Interviewer: How does an antibody grip a site where greasy side chains lie among lysines and glutamates, which are costly to take out of water? That is the problem posed by this Chryseobacterium lipoprotein.

The target sequence is: MKAWSYLLLLFIMITSCSGNSSSQKLTWYNNSAITNITEDPDKPNEVVRVAIGISAQVFYISKKSPDYKSLIEKATLSFKESKTYNIGIENKTNIIKEIKEVK

The starting antibody Fv is: VH: QVQLVQSGAEVKKPGSSVKVSCKASGGTLSNSEMHWVRQAPGQGLEWMGGIIPIFDLIDYNQRFKGRVTITADESTSTAYMELSSLRSEDTAVYYCARYQFDRKYGRLNDYWGQGTLVTVSS VL: DIVMTQTPLSLSVTPGQPASISCRSSQSLDYGFRYKKLHWYLQKPGQSPQLLIYFVSILASGVPDRFSGSGSGTDFTLKISRVEAEDVGVYYCMQETLLLMTFGQGTKLEIK

Modelled complex:
């Protein structure tokens, strides 16, 4: 396990006990569809590029996330069928951390 | 015009493996959804699996219980299907198919290879 | 697992007469938001399958308008208003979910 990966895991445990971290402060795009999914030309083995709604911003799904399979399946379903979700974005990185059913 | 050209017919013994290739000519596999479908003599179409290479998204028909491996090589615009532990009932024509969805107009285009006959006999 | 059931499995039609093929899924296909993922394929004798109708009712490029598709829920229908000799072959319905594809058994169309 890389030292960076170990520090990330420790950081997550601390935030569950004591308060906020960047992973807990998500920006939510509610009732939104993923409108494009493309390869990242710079980091094709690390991320996938994602467009949400009419936003001009580039968002990402990390291929290294333990949740990658669940995230990419929901994203692909949203892209192919226009299904909407509540989509949680990590503010500093524009990485999608959560994709949840709209209640 | 995109065309899918598959590798030639093969004769195999039971217990061996076969790997069929599917090359896109006149285009690329970029952003492609690729599928493998087989048809036993006188039978209907049976889905084997599919792949979206740039998403690392792959799914298989559970009926094959891990005997199928589907891969894609973007640099050569070639998809592959490998079927292991061959049985006589695996004798079939194997098709590759490419699906291309135009979200702007909701238009689905399909492209099919010519098929590859795989014969499994002792 | 979704099962797709076609009726009839064989159909013999006089040229110029209508034809209708039914496809029933074991589960409702109404779960899609914009597009119901039910398609129809034609495999002409000696050829690879080709897309005929997609998303229930949309004609693929080059398909004549005498073909139509309809349906919802579990019940879907392909219609040919006037059968022509070039329509001979096997018709398959197919549903997809994410990557999964499930074909019906096929309906062989012949000319009387």
């Amino acid at each position: 396990m890389k030292a960076w990966s170990y520090l990330l895991l420790l950081f997550i445990m601390i935030t569950s006990c004591s308060g906020n971290s960047s992973s807990q402060k998500l920006t939510w795009y509610n009732n939104s569809a993923i409108t494009n999914i493309t390869e990242d030309p710079d980091k094709p083995n690390e991320v996938v590029r994602v467009a949400i709604g009419i936003s001009a911003q580039v968002f990402y799904i990390s291929k290294k996330s333990p949740d990658y399979k669940s995230l990419i399946e929901k994203a692909t379903l949203s892209f192919k069928e226009s299904k909407t979700y509540n989509i949680g974005i990590e503010n500093k990185t524009n990485i999608i951390k959560e994709i949840k059913e709209v209640k | 015009q995109v065309q899918l050209v598959q590798s030639g017919a093969e004769v195999k013994k039971p217990g061996s493996s076969v790997k069929v290739s599917c090359k896109a000519s006149g285009g690329t596999l970029s952003n492609s959804e690729m599928h493998w479908v087989r048809q036993a003599p006188g039978q209907g179409l049976e889905w084997m699996g599919g792949i979206i290479p740039i998403f690392d998204l792959i799914d298989y028909n559970q009926r094959f219980k891990g005997r199928v491996t589907i891969t894609a090589d973007e640099s050569t615009s070639t998809a592959y299907m490998e079927l292991s532990s061959l049985r006589s009932e695996d004798t079939a024509v194997y098709y590759c198919a490419r699906y291309q969805f135009d979200r702007k107009y909701g238009r689905l285009n399909d492209y099919w290879g010519q098929g590859t006959l795989v014969t499994v006999s002792s | 697992d979704i099962v797709m059931t076609q009726t009839p499995l064989s159909l013999s039609v006089t040229p110029g007469q209508p034809a209708s093929i039914s496809c029933r899924s074991s589960q409702s296909l109404d779960y899609g938001f914009r597009y119901k993922k039910l398609h129809w394929y034609l495999q002409k004798p000696g050829q690879s399958p080709q897309l005929l109708i997609y998303f229930v009712s949309i004609l693929a490029s080059g398909v004549p308008d005498r073909f139509s598709g309809s349906g919802s829920g579990t019940d879907f229908t392909l219609k040919i208003s006037r059968v022509e000799a070039e329509d001979v072959g096997v018709y398959y319905c197919m549903q997809e979910t994410l990557l999964l594809m499930t074909f019906g058994q096929g309906t062989k169309l012949e000319i009387k």

Designer: Every structure and binding effect here is a computational prediction, not a measurement. HC and LC mark the binder's heavy and light chains, and residues without a chain label are the target's. Numbering is sequential along each chain. The best design so far is the incumbent.

Interviewer: Is LC leucine 98 to tryptophan better, worse or the same for binding?

Designer: Worse, by prediction. In CDR-L3, LC Leu98 rests against helix residues Glu73 and Thr76, and its backbone hydrogen-bonds to Lys80. Tryptophan yields no reliable pose, perhaps because its ring is too bulky.

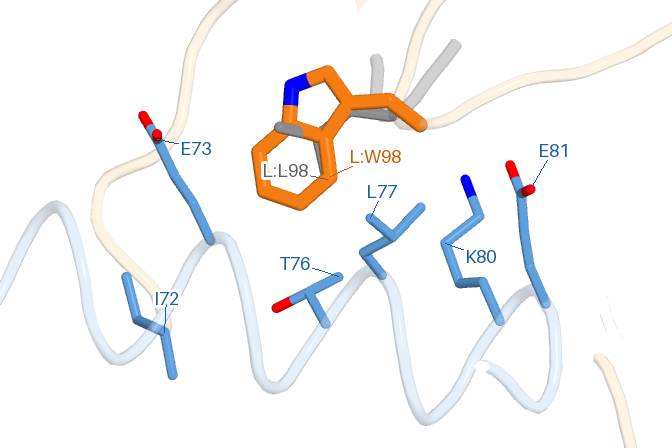
LC leucine 98 to tryptophan near Glu73, Thr76 and Lys80, with the old side chain gray, the new one orange and target residues blue. Here and below, any dashes link polar atoms that lie close in one sampled model; the discussion ignores those that don't recur across predictions.

Interviewer: Following HC arginine 103 to phenylalanine, how does the binder compare?

Designer: It is predicted to bind worse. This CDR-H3 arginine lies against Phe79 and hydrogen-bonds to its backbone. A phenyl ring cannot donate that bond, a plausible cause, though the variant's placement is uncertain.

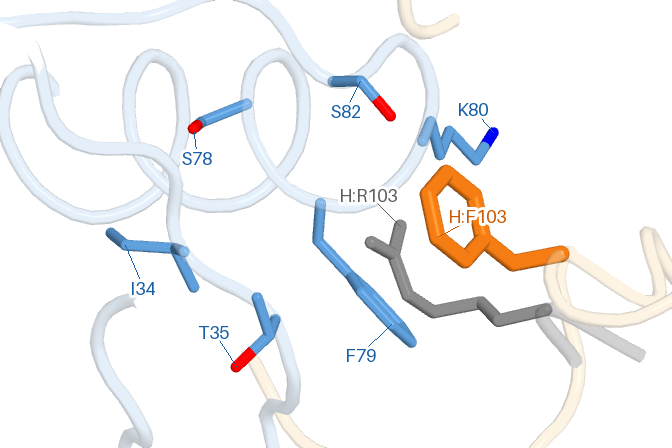
HC arginine 103 to phenylalanine near Thr35, Phe79 and Ser82.

Interviewer: Is LC leucine 98 to arginine a downgrade?

Designer: Yes, a predicted downgrade. No dependable pose emerges, but a long, charged side chain may be a poor replacement for leucine against Glu73 and Thr76.

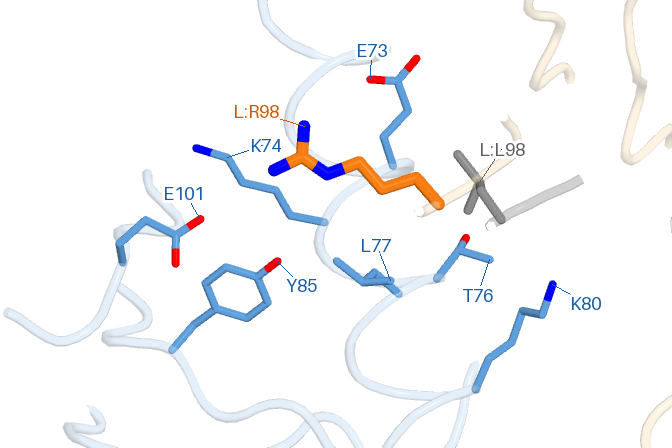
LC leucine 98 to arginine near Glu73, Thr76 and Lys80.

Interviewer: Would LC tyrosine 31 to arginine make a stronger or weaker binder?

Designer: Stronger, as modelled, so it becomes the incumbent. The CDR-L1 tyrosine only grazes Glu81, and arginine holds no steady contact in this trial. HC Phe55 gains packing on Thr76, but the local contacts don't explain the improvement.

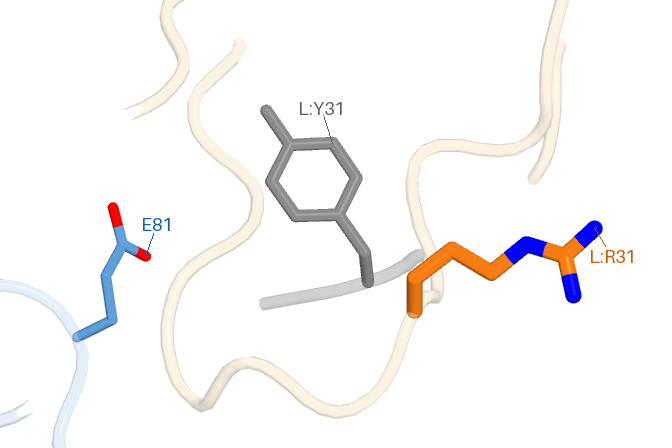
LC tyrosine 31 to arginine beside Glu81.

Interviewer: Is HC phenylalanine 55 to alanine better, worse or the same?

Designer: Worse, in the prediction. This CDR-H2 position keeps its backbone hydrogen bond to Tyr68 and its contact with Ile72, but loses Ile37 and Thr76. Although HC Ile54 picks up Ile37, alanine probably leaves the hydrophobic patch underfilled.

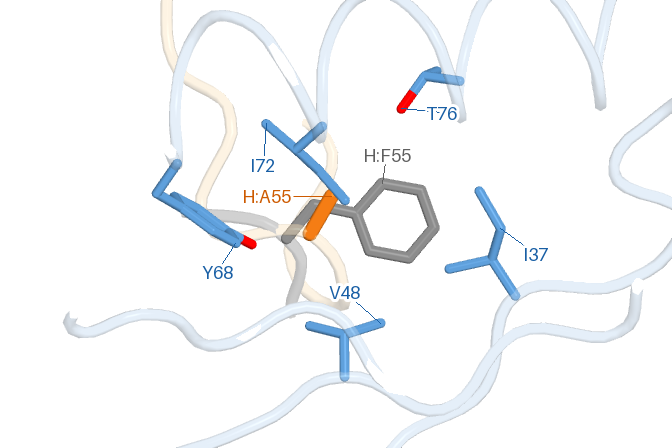
HC phenylalanine 55 to alanine among Ile37, Ile72 and Thr76.

Interviewer: After LC lysine 37 to leucine, how does binding compare?

Designer: It is computed to be comparable, so the lysine stays. Leucine at this CDR-L1 position touches Lys80 and Glu81, giving up a salt bridge to Glu81 but removing a like charge near Lys80. Those effects may cancel. HC Phe55 also loses packing on Thr76, and HC Asp56 on Lys63.

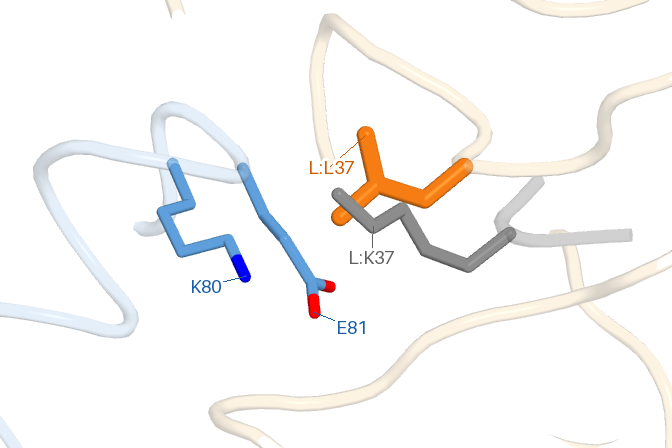
LC lysine 37 to leucine beside Lys80 and Glu81.

Interviewer: Should HC phenylalanine 101 to tyrosine count as a downgrade?

Designer: No, the prediction is essentially a lateral move, and the incumbent stands. Neither ring at this CDR-H3 position steadily touches the target here, so the hydroxyl presumably has little to offer.

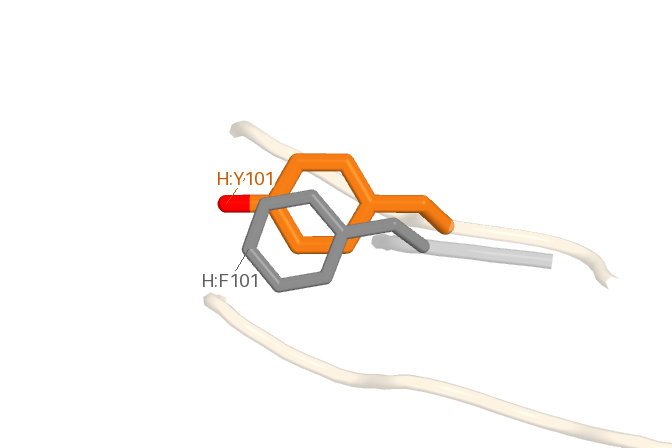
HC phenylalanine 101 to tyrosine, with no target residue close enough to draw.

Interviewer: With LC Arg31 in place, would LC leucine 98 to arginine be stronger or weaker?

Designer: Much weaker, by prediction. Again no trustworthy pose replaces leucine's fit against Glu73 and Thr76. Positive charge close to Lys80 may be part of the trouble.

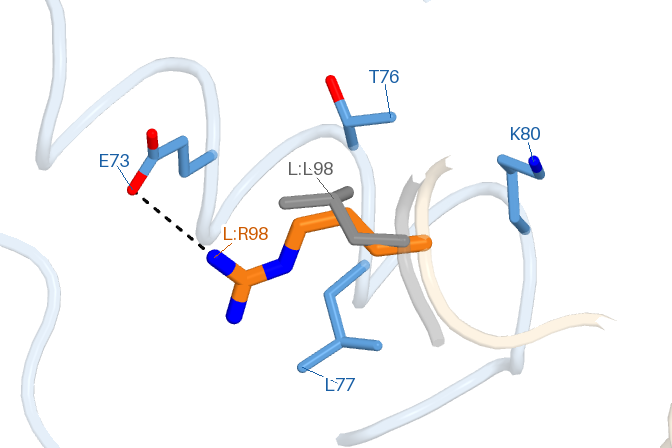
LC leucine 98 to arginine near Glu73, Thr76, Leu77 and Lys80.

Interviewer: Is HC phenylalanine 55 to leucine better, worse or the same?

Designer: Far better, as computed, and it is carried forward. Leucine keeps Ile37, Ile72 and the backbone bond to Tyr68, while trading Thr76 for Val48. Its branched shape probably fits this patch better than a flat ring. Elsewhere, LC Lys37 gains a hydrogen bond to the Lys80 backbone, and HC Asp56 loses packing on Lys63.

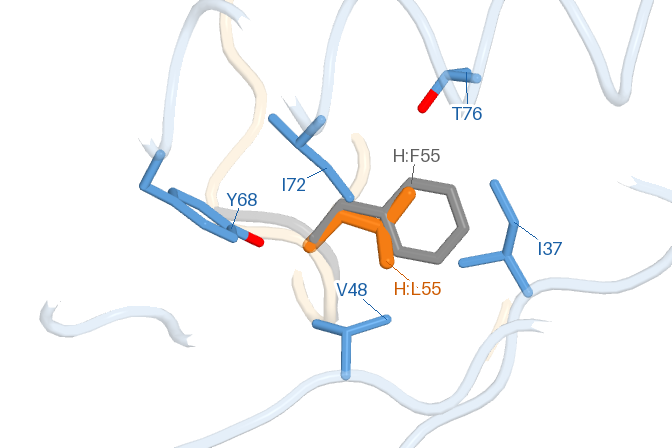
HC phenylalanine 55 to leucine among Ile37, Val48 and Ile72.

Interviewer: Following HC leucine 55 to tryptophan, how does the binder fare?

Designer: It is expected to bind far worse. The variant cannot be placed reliably. The space among Ile37, Val48 and Ile72 may simply be too small for an indole.

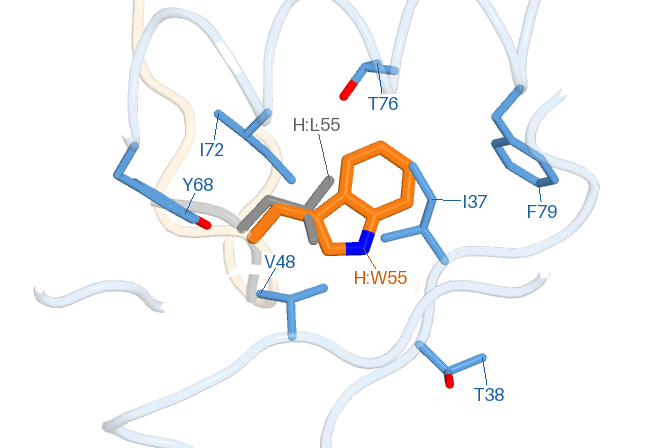
HC leucine 55 to tryptophan among Ile37, Val48 and Ile72.

Interviewer: Is HC isoleucine 54 to aspartate a downgrade?

Designer: Yes, a large predicted one. This CDR-H2 position still contacts Glu39 and bonds to Lys63 through its backbone, but now sets a negative charge beside Glu39, which likely repels it. HC Arg103 also loses Thr35, and LC Arg34 its backbone bond with Glu81.

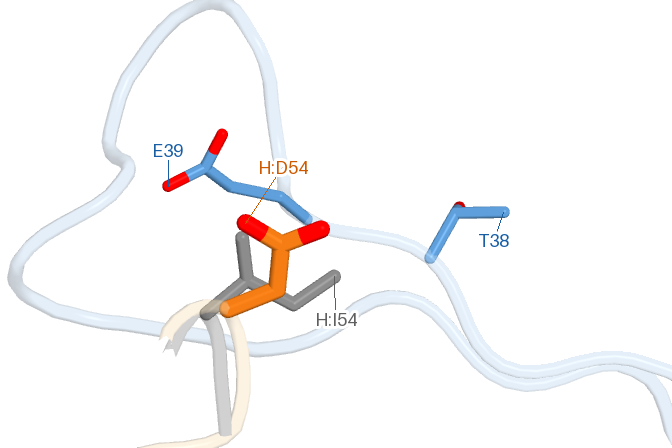
HC isoleucine 54 to aspartate beside Thr38 and Glu39.

Interviewer: Would HC leucine 57 to asparagine be stronger or weaker?

Designer: Far weaker, as modelled. The CDR-H2 leucine covers Thr76 on the helix. Asparagine gives no credible pose, so I can only infer that a polar amide cannot replace that nonpolar contact.

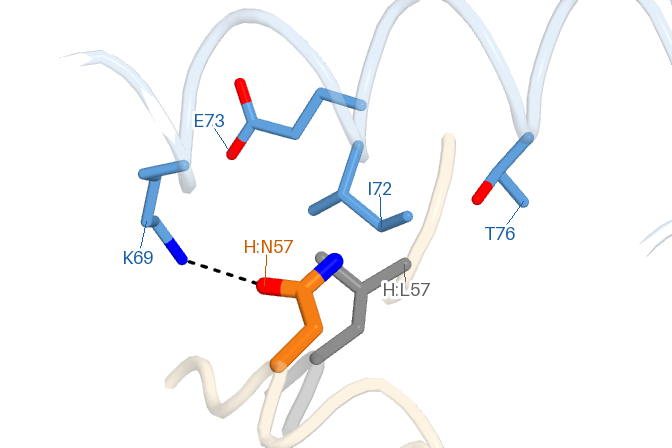
HC leucine 57 to asparagine near Ile72, Glu73 and Thr76.

Interviewer: Is HC isoleucine 54 to phenylalanine better, worse or the same?

Designer: Better, by prediction, and the substitution joins the incumbent. The Glu39 contact and backbone bond to Lys63 persist, while the ring reaches strand residues Ile37 and Thr38. Covering more surface without adding charge probably helps.

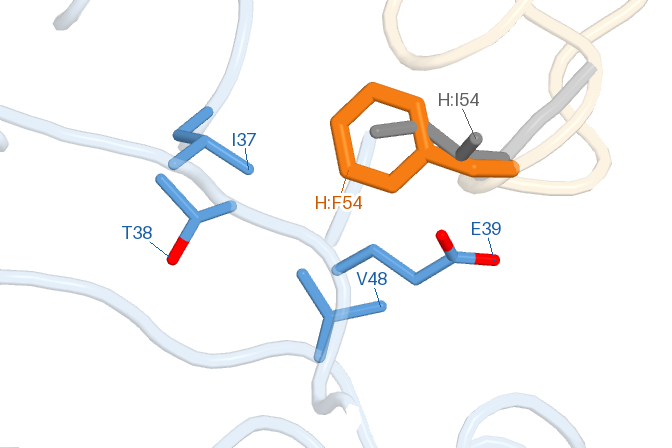
HC isoleucine 54 to phenylalanine beside Ile37, Thr38 and Glu39.

Interviewer: After HC arginine 103 to isoleucine, how does binding compare?

Designer: It is predicted to be far worse. Arginine lies against Thr35 and Phe79, hydrogen-bonding to Ser82 and the Phe79 backbone. Isoleucine merely brushes Phe79 and Ser82, suggesting that reach and hydrogen-bond donors matter. Glu81 also loses the incumbent's salt bridge with LC Arg31 and contact with LC Phe33.

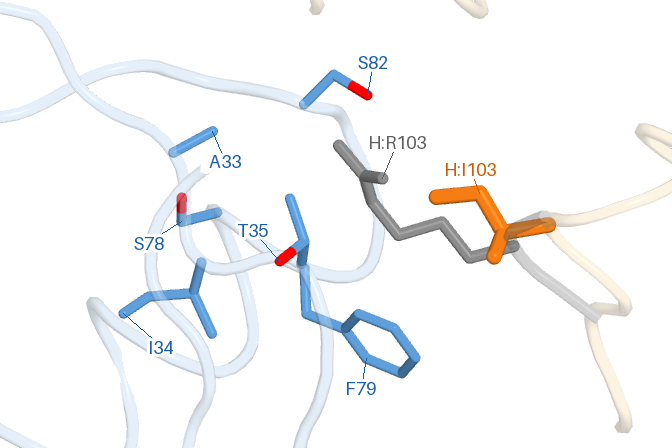
HC arginine 103 to isoleucine near Thr35, Phe79 and Ser82.

Interviewer: Should HC phenylalanine 101 to glutamate count as a downgrade?

Designer: Yes, a computed downgrade. In this incumbent the ring leans on Lys80, whereas glutamate hardly reaches it and forms no salt bridge. HC Arg103 trades Thr35 for Lys80, and the backbone bonds from LC Arg34 to Glu81 and LC Leu98 to Lys80 disappear. Opposite charge alone apparently cannot replace packing.

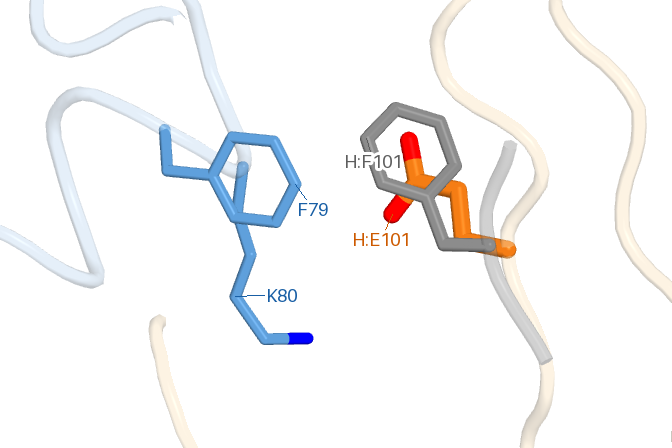
HC phenylalanine 101 to glutamate beside Phe79 and Lys80.

Interviewer: Would HC leucine 55 to methionine be stronger or weaker?

Designer: Neither; predicted binding is comparable, and leucine stays. Methionine retains Ile37, Ile72 and the backbone bond to Tyr68. It lets go of Val48, but HC Phe54 takes up that contact, perhaps compensating.

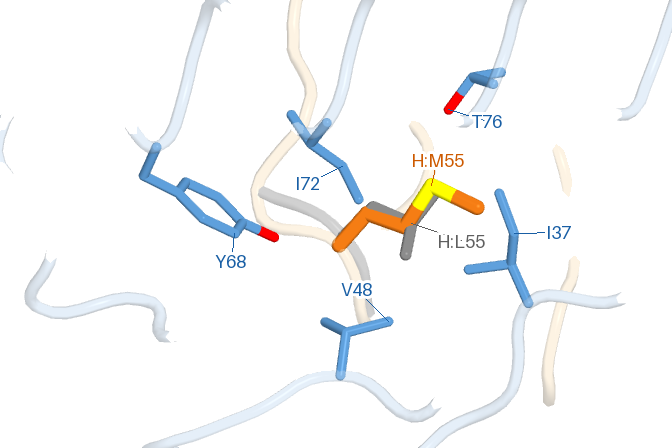
HC leucine 55 to methionine among Ile37, Val48 and Ile72.

Interviewer: Which design comes out best overall?

Designer: The one combining LC tyrosine 31 to arginine, HC phenylalanine 55 to leucine and HC isoleucine 54 to phenylalanine. It is predicted to bind far better than the start, with a confidently modelled interface.

Its sequence is: VH: QVQLVQSGAEVKKPGSSVKVSCKASGGTLSNSEMHWVRQAPGQGLEWMGGIIPFLDLIDYNQRFKGRVTITADESTSTAYMELSSLRSEDTAVYYCARYQFDRKYGRLNDYWGQGTLVTVSS VL: DIVMTQTPLSLSVTPGQPASISCRSSQSLDRGFRYKKLHWYLQKPGQSPQLLIYFVSILASGVPDRFSGSGSGTDFTLKISRVEAEDVGVYYCMQETLLLMTFGQGTKLEIK

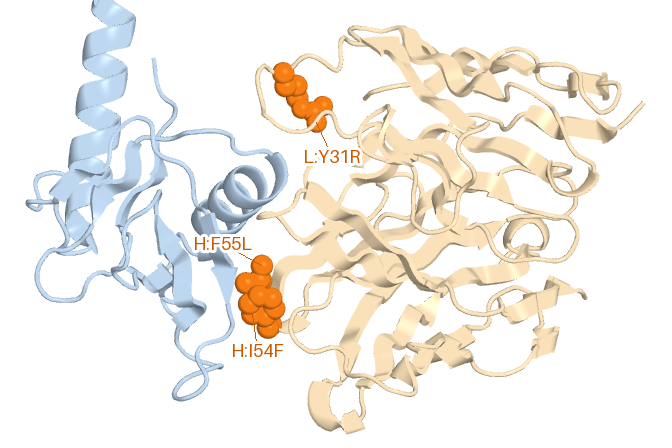
The whole final complex, with the target pale blue, the binder pale orange and the side chains that differ from the start as orange spheres.

Interviewer: So what does this target want from a binder?

Designer: The predictions favor well-sized hydrophobic side chains in CDR-H2: phenylalanine at HC 54 along Ile37, Thr38 and Glu39, leucine or methionine at HC 55 against Ile37 and Ile72, and leucine at HC 57 on Thr76. LC Leu98 covers the same helix.

Around that core, they favor keeping HC Arg103 for its hydrogen bonds and an aromatic ring at HC 101. Salt bridges link HC Glu33 and LC Glu96 to Lys80, and HC Asp56 to Lys63, though no trial varies those positions. In the final model, LC Arg31 pairs with Glu81, which may explain its benefit.

The predictions argue against alanine or tryptophan at HC 55, acids at HC 54 or HC 101, asparagine at HC 57, nonpolar replacements for HC Arg103, and tryptophan or arginine at LC 98.